# Mutating a minibinder against a Zn-ribbon domain-containing OB-fold protein

A helical tryptophan marks one end of the binding site on the target, a Zn-ribbon domain-containing OB-fold protein. All structures and binding effects described here are computed, and none is measured in the laboratory.

Target sequence: MTTVTTGQAQQYAKPLPRATPDSEPYWQHLKEHRLHIQRCTGCGKFRMYPRPMCDQCYSFEHEWVPASGKGTIYSWGVVHQPVHPAWREEFPFAIVEVELEEGVRLRATMVDVPSEQLSIGMPVEIVYDDVTDEVTLPRFRRAL

Starting 64-residue minibinder: QYFYIEFHGRDDPESAKRILVDFLQLQGADVSEDDFDAEDVYASQYDDDAYEYFSERFYDYLNQ

Predicted structure:
Amino acid sequence: MTTVTTGQAQQYAKPLPRATPDSEPYWQHLKEHRLHIQRCTGCGKFRMYPRPMCDQCYSFEHEWVPASGKGTIYSWGVVHQPVHPAWREEFPFAIVEVELEEGVRLRATMVDVPSEQLSIGMPVEIVYDDVTDEVTLPRFRRAL
Amino acid sequence: QYFYIEFHGRDDPESAKRILVDFLQLQGADVSEDDFDAEDVYASQYDDDAYEYFSERFYDYLNQ
């Protein structure tokens, strides 16, 4: 039996997110397999996704705080027909919105649960998917 | 075949908008939450003409 591996089979062909100056620390921590979220130092509010100003107290001062990566499913979308060719064999797929223990929400795909089995309140945890040498994407898996 | 996304979970139009925007960005579109109204996105799941319209707009974004 012969196993064949090609460079194309090992490449990530899907579109990649672009870091902005505000989001660069988030992506850098993901490459280290760590989740960090912004916290306003003016009022203490956590926020997701990165942005320069707090929407509660209007401060531009913030810090990056380690997060556990644990939470529960809040909502999700099931995509039945992707439009980009690299996603063609992935459908249907789900984007889950997870409410993290810290009280903010993070969206990513699930790695181990069919979309028909997703439910509100399902416990999940982050996993780190090194899709290229330079980019790590967050995913979620069902927690025990 | 039309572009088709189902929204599930808590009844929250902002969640539906955020999920849609994330989906489009995963497909390579250069869009943000400011490009969409959450109530319109949420309502589109009940109106075939609105859904088709959103699908055509998203297709245009992907070809830019």

The binder's first strand pairs with a target strand: binder Y4, E6 and H8 form backbone hydrogen bonds with target H80, V78 and W76, respectively. In the following loop, binder R10 and D12 meet target Y74. The binder's first helix runs from target E97 and R107, past I95, to the tryptophan, W87. Each step mutates the working design, the best one so far.

## Step 1: Q27->K

Predicted affinity after Q27->K stands level with that of the starting design. At the end of the first helix, glutamine hydrogen-bonds to the backbone of target V83 and H84 and rests against W87. Lysine only grazes this region, which suggests that those bonds are dispensable. Q27 stays.

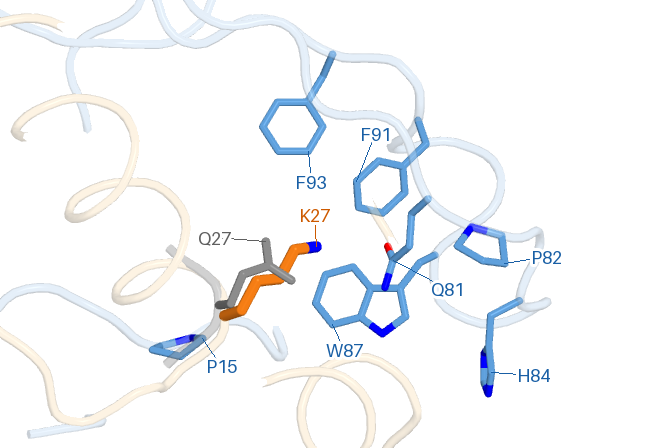
Q27->K, with the old side chain in gray, the new one in orange and target residues, including P15, H84 and W87, in blue. The close-ups each come from a single predicted structure, whose polar contacts are dashed; the text goes by what most predictions agree on, which may be fewer bonds.

## Step 2: R10->K, L26->Y and L62->R

Together, R10->K, L26->Y and L62->R hurt predicted binding and are dropped. The pose shifts, and binder position 26 leaves target W87 and I95 for target Y26, W27 and Y49. Binder position 10 loses its backbone bond to target Y74, and position 62, in the third helix, loses target V83. No single mutation can be blamed.

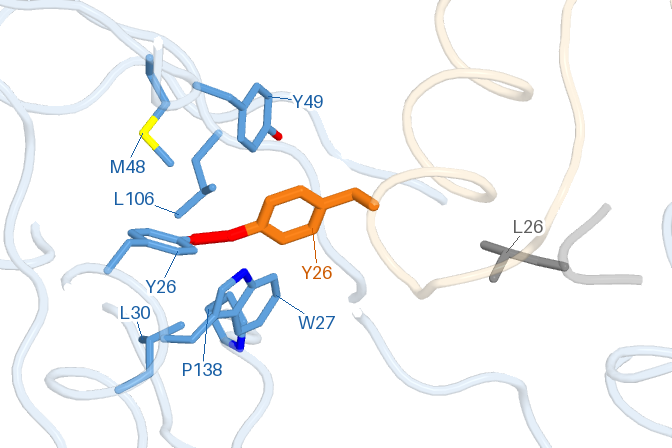
L26->Y near target Y26, W27 and Y49, with the old binder laid onto the new pose.

## Step 3: F3->Y and R18->N

With F3->Y and R18->N, the binder is expected to bind just as tightly, and neither is kept. Binder Y3 sits closer against target Q81. In the first helix, N18 hydrogen-bonds to target E97 and removes a positive charge near target R105 and R107. These apparent gains bring no net benefit.

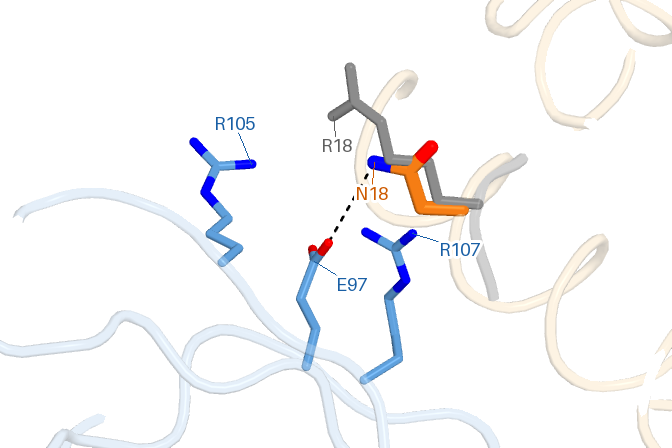
R18->N beside target E97, R105 and R107.

## Step 4: Q1->S

Modelled affinity after Q1->S matches that of the working design, which stays unchanged. The terminal glutamine touches target Q81 and bonds to it through the backbone, whereas serine finds no lasting partner. Chain ends are often mobile, so this contact may be worth little.

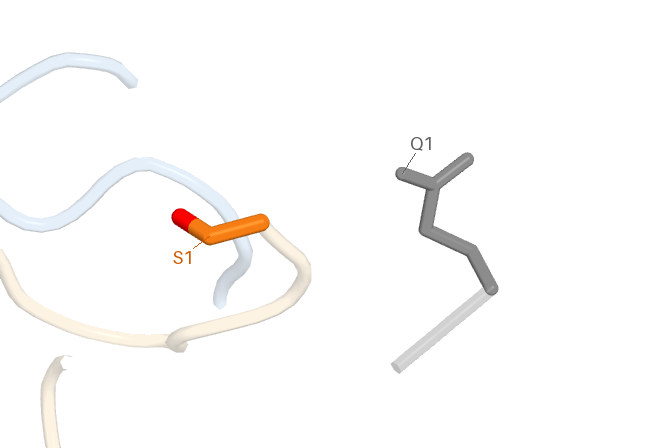
Q1->S, with the old binder overlaid on the new pose and no target residue near enough to draw.

## Step 5: L26->Q

The L26->Q mutation hurts predicted binding and is discarded. Leucine in the first helix lies against target W87 and I95, while glutamine meets target Y49 in a shifted pose. The backbone bond between binder R10 and target Y74 also disappears. A long polar side chain probably suits the original hydrophobic patch poorly.

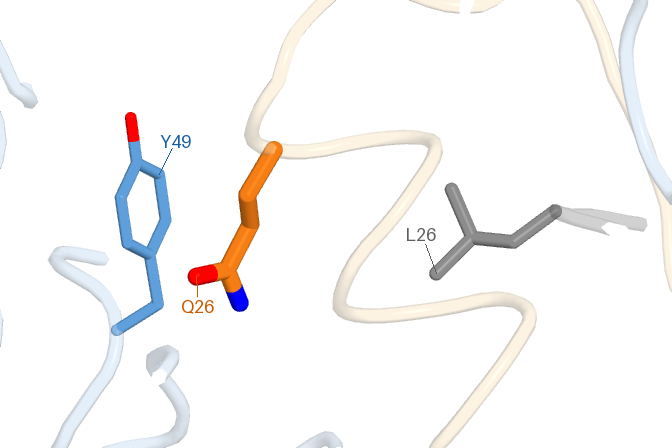
L26->Q near target Y49, with the old binder superimposed on the new pose.

## Step 6: Y4->W and F7->Y

With Y4->W and F7->Y, binding is expected to be about as tight, and neither is adopted. Binder W4 keeps the backbone bond to target H80 while its ring moves to target Q81 and V83. Position 7 remains marginal to the interface. Strand pairing uses main-chain atoms, which may explain the tolerance.

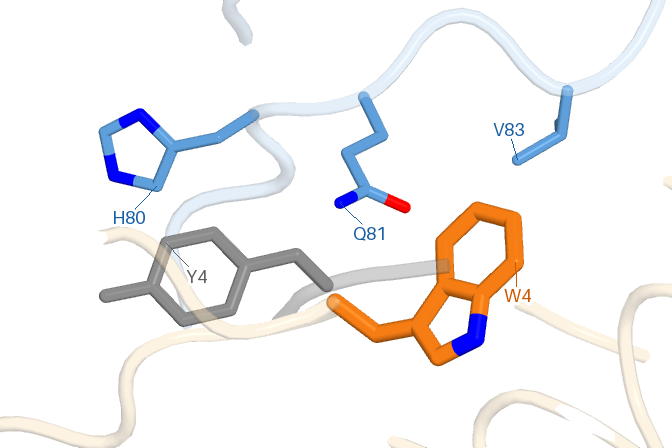
Y4->W beside target H80, Q81 and V83.

## Step 7: G28->L

Computed affinity after G28->L falls below that of the working design, so glycine stays. In the loop after the first helix, both residues brush target P15, and leucine also skims V83. The contacts do not explain the loss, though the turn may need backbone angles that favor glycine.

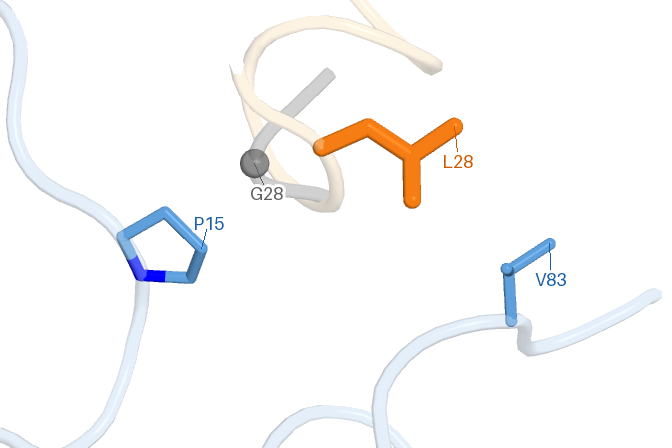
G28->L near target P15 and V83.

## Step 8: Y2->L

The Y2->L mutation helps predicted binding and enters the working design. Near the binder's N-terminus, both side chains make only glancing contact with target Q81. Binder D22 gains contact with target I95, but nothing at position 2 itself explains the improvement.

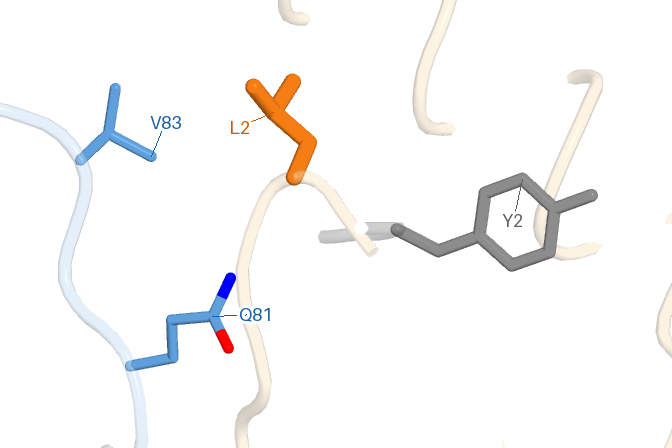
Y2->L near target Q81 and V83, with the old binder laid onto the new pose.

## Step 9: R10->N and L26->A

With R10->N and L26->A, the binder is expected to hold just as tightly, and the pair is set aside. Binder N10 keeps the backbone bond to target Y74 but loses I120. Alanine gives up target W87 and I95. Lost leucine contacts alone therefore seem insufficient to explain steps 2 and 5, where larger, polar replacements accompany a shifted pose.

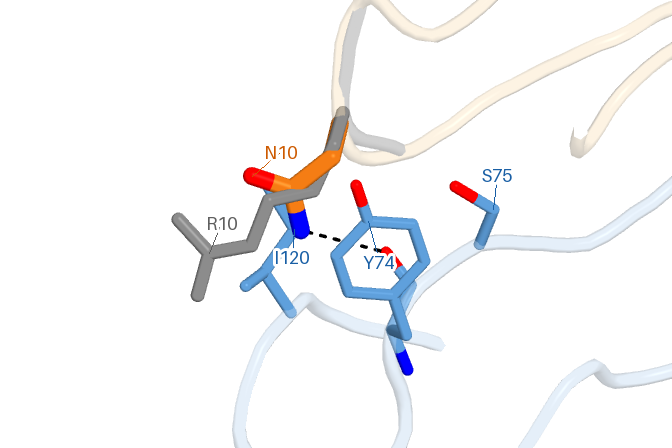
R10->N beside target Y74, S75 and I120.

## Step 10: E6->D and R18->K

Predicted affinity after E6->D and R18->K is level with that of the working design, so neither carries forward. The shorter acid preserves both the backbone bond to target V78 and the hydrogen bond to H80. Lysine stays against target R107 but lacks the salt bridge that arginine now makes with target E97.

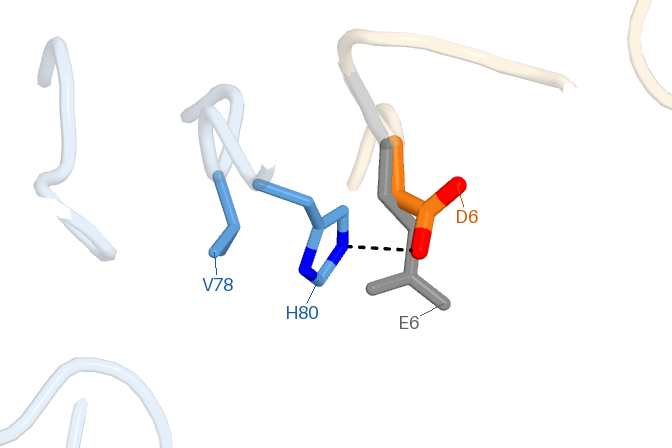
E6->D beside target V78 and H80.

## Step 11: Q27->Y

The Q27->Y mutation weakens modelled binding and is not kept. Tyrosine trades hydrogen bonds to the backbone of target V83 and H84 for contact with K14 and P15, while retaining W87. Lysine loses the same bonds harmlessly in step 1, so the cost may lie farther away: binder R10 loses its backbone pairing with target Y74, and binder D12 its salt bridge to target R105.

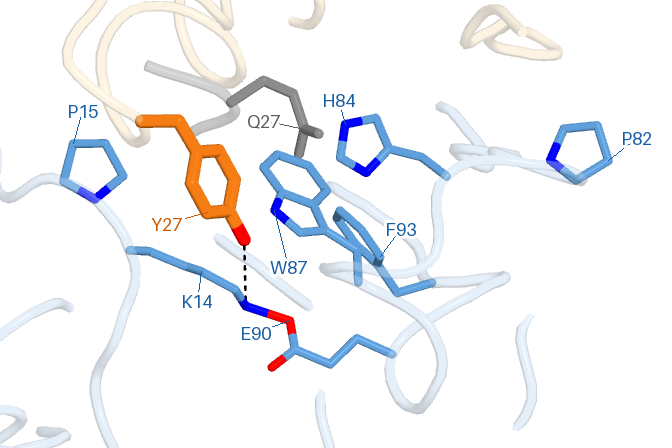
Q27->Y among target K14, P15, H84 and W87.

## Step 12: D22->E and Q25->R

With D22->E and Q25->R, the binder is expected to bind more tightly, and both first-helix mutations are kept. Glutamate still lies against target I95 and R107, though without aspartate's salt bridge. Arginine reaches target Y49, whereas glutamine only grazes P15, and binder L26 exchanges target W87 for L137. The longer side chains may seat the helix better, but their contributions cannot be separated.

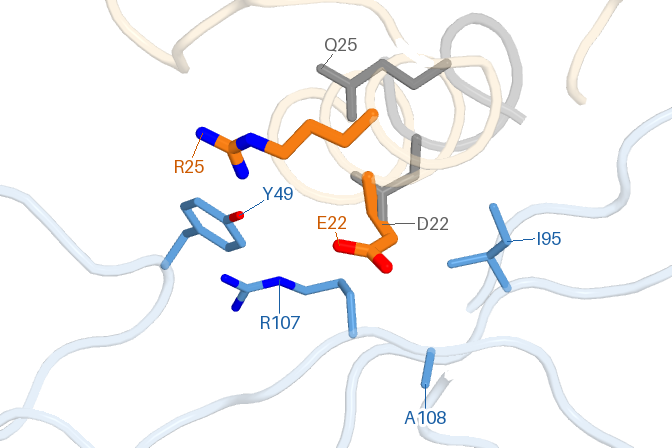
D22->E and Q25->R near target Y49, I95, R107 and A108.

## Step 13: E6->P and H8->N

Predicted affinity after E6->P and H8->N stands far below that of the working design, and both are rejected. The backbone bonds to target V78 and W76 vanish, along with the hydrogen bond from position 6 to target H80. Proline has no amide hydrogen to donate and fits strands poorly, so broken pairing is a likely cause, although neither mutation is tested alone.

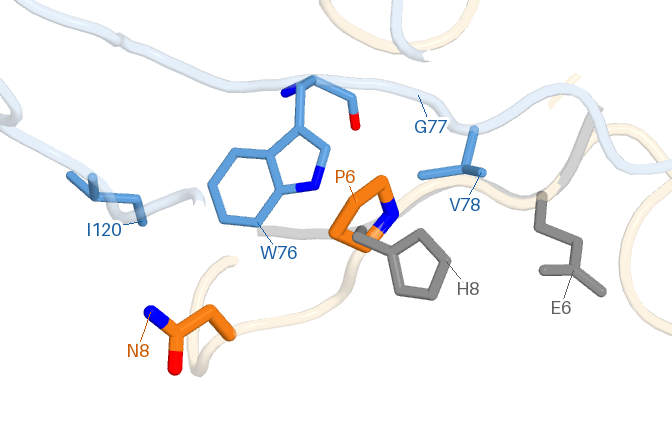
E6->P and H8->N near target W76, G77, V78 and I120, with the old binder overlaid on the new pose.

## Step 14: R10->M

The R10->M mutation is neutral for predicted binding, and arginine stays. Methionine covers the same target residues, Y74 and I120, and restores backbone pairing with Y74. As the asparagine variant also suggests, this loop position does not seem to need a positive charge.

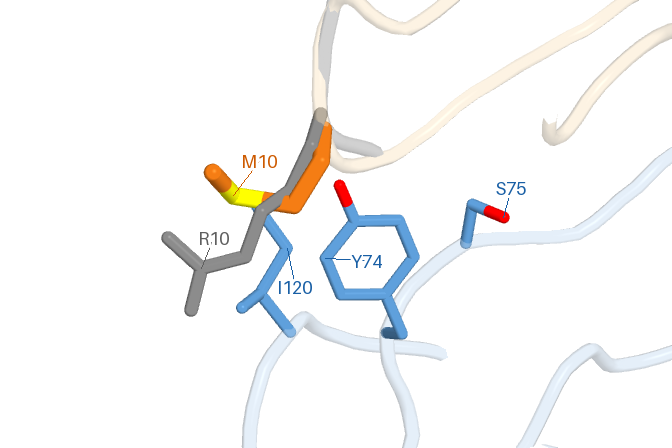
R10->M beside target Y74, S75 and I120.

## Step 15: Q1->K, I5->V and Q27->K

With Q1->K, I5->V and Q27->K, binding is expected to remain about as tight, and the working design is unchanged. Valine, β-branched like isoleucine and well suited to a strand, retains contact with target G77 and V79. Both lysines touch the target only lightly, with position 27 loosening its contact with target W87.

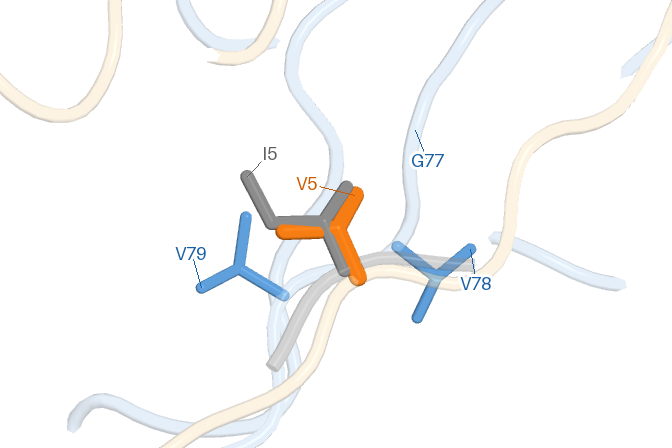
I5->V against target G77, V78 and V79.

## Step 16: D12->L

Computed affinity after D12->L drops far below that of the working design, so aspartate is retained. This loop residue hydrogen-bonds to target Y74 and forms a salt bridge with target R105. Leucine can do neither and makes no stable contact, which points to a need for polar chemistry here.

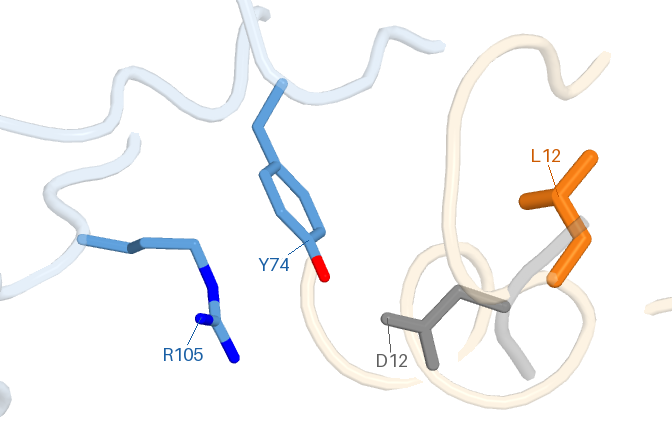
D12->L near target Y74 and R105.

## Step 17: Q27->Y, S44->M and Y51->K

Combined, Q27->Y, S44->M and Y51->K help predicted binding, and all three are carried forward. Tyrosine adds target P15 to the existing W87 contact. Binder positions 44 and 51, in the second and third helices, have no persistent target contact before or after. Unlike in step 11, the outgoing glutamine has no hydrogen bonds to the target to lose. Either the altered first helix or the two distant mutations could account for the different outcome.

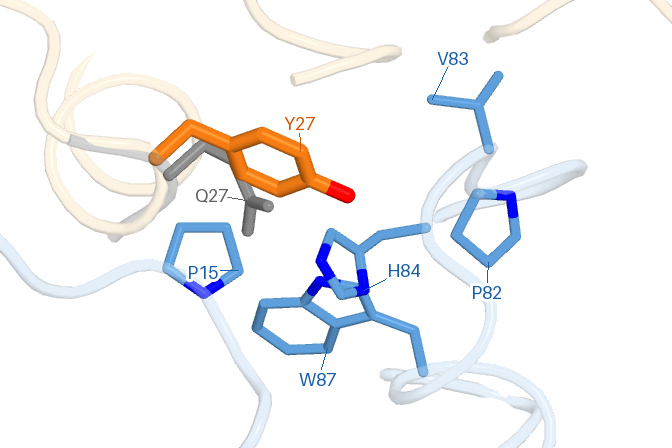
Q27->Y among target P15, V83, H84 and W87.

## Step 18: D40->E

With D40->E, the binder is expected to bind equally tightly, and aspartate stays. Neither acid engages the target from this position in the second helix, consistent with a conservative change away from the interface.

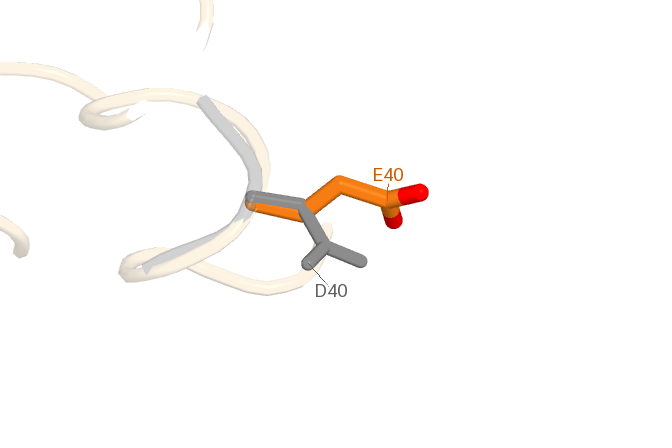
D40->E, with no target residue close enough to draw.

## Step 19: E22->Y

Modelled affinity after E22->Y stands level with that of the working design, and glutamate stays. Tyrosine keeps contact with target I95 and R107 and adds A108. A negative charge therefore appears unnecessary here, despite the neighboring target arginine.

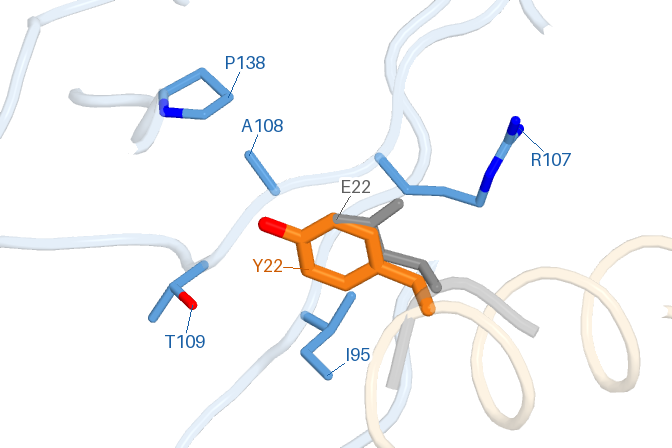
E22->Y beside target I95, R107 and A108.

## The final design

The best design comes from step 17 and carries Y2->L, D22->E, Q25->R, Q27->Y, S44->M and Y51->K. Its predicted binding is far better than that of the starting design, and its interface is modelled with confidence.

Final sequence: QLFYIEFHGRDDPESAKRILVEFLRLYGADVSEDDFDAEDVYAMQYDDDAKEYFSERFYDYLNQ

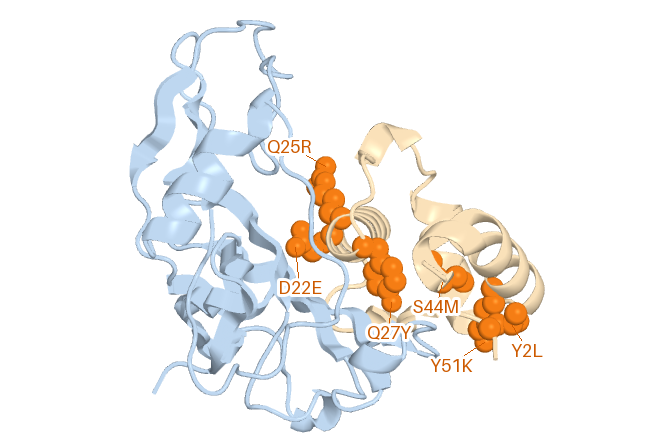
The final complex, with the target in pale blue, the binder in pale orange and side chains that differ from the start as orange spheres.

## What this target wants from a binder

The predictions favor an intact strand pairing, with binder positions 4, 6 and 8 bonded to the backbone of target H80, V78 and W76. Tyrosine or tryptophan serves at position 4, isoleucine or valine at 5, and either acid at 6, with histidine retained at 8. In the next loop they favor aspartate at binder position 12, facing target Y74, while position 10 accepts uncharged residues.

Along the first helix, binder I19 and F23 cover hydrophobic target residues including V79, F93 and I95, and binder S15 bonds to target E97, although these positions are not varied. The predictions favor binder E22 together with R25, which reaches target Y49, and they tolerate tyrosine at 22. Binder Y27, against target P15 and W87, is favored only in the design that also carries E22, R25, M44 and K51. Leucine is preferred to tyrosine at binder position 2, for no evident contact reason.

The largest predicted losses come from proline at binder position 6 combined with asparagine at 8, and from leucine at 12. The predictions also argue against glutamine, and possibly tyrosine, at binder position 26, and against replacing binder G28 with leucine.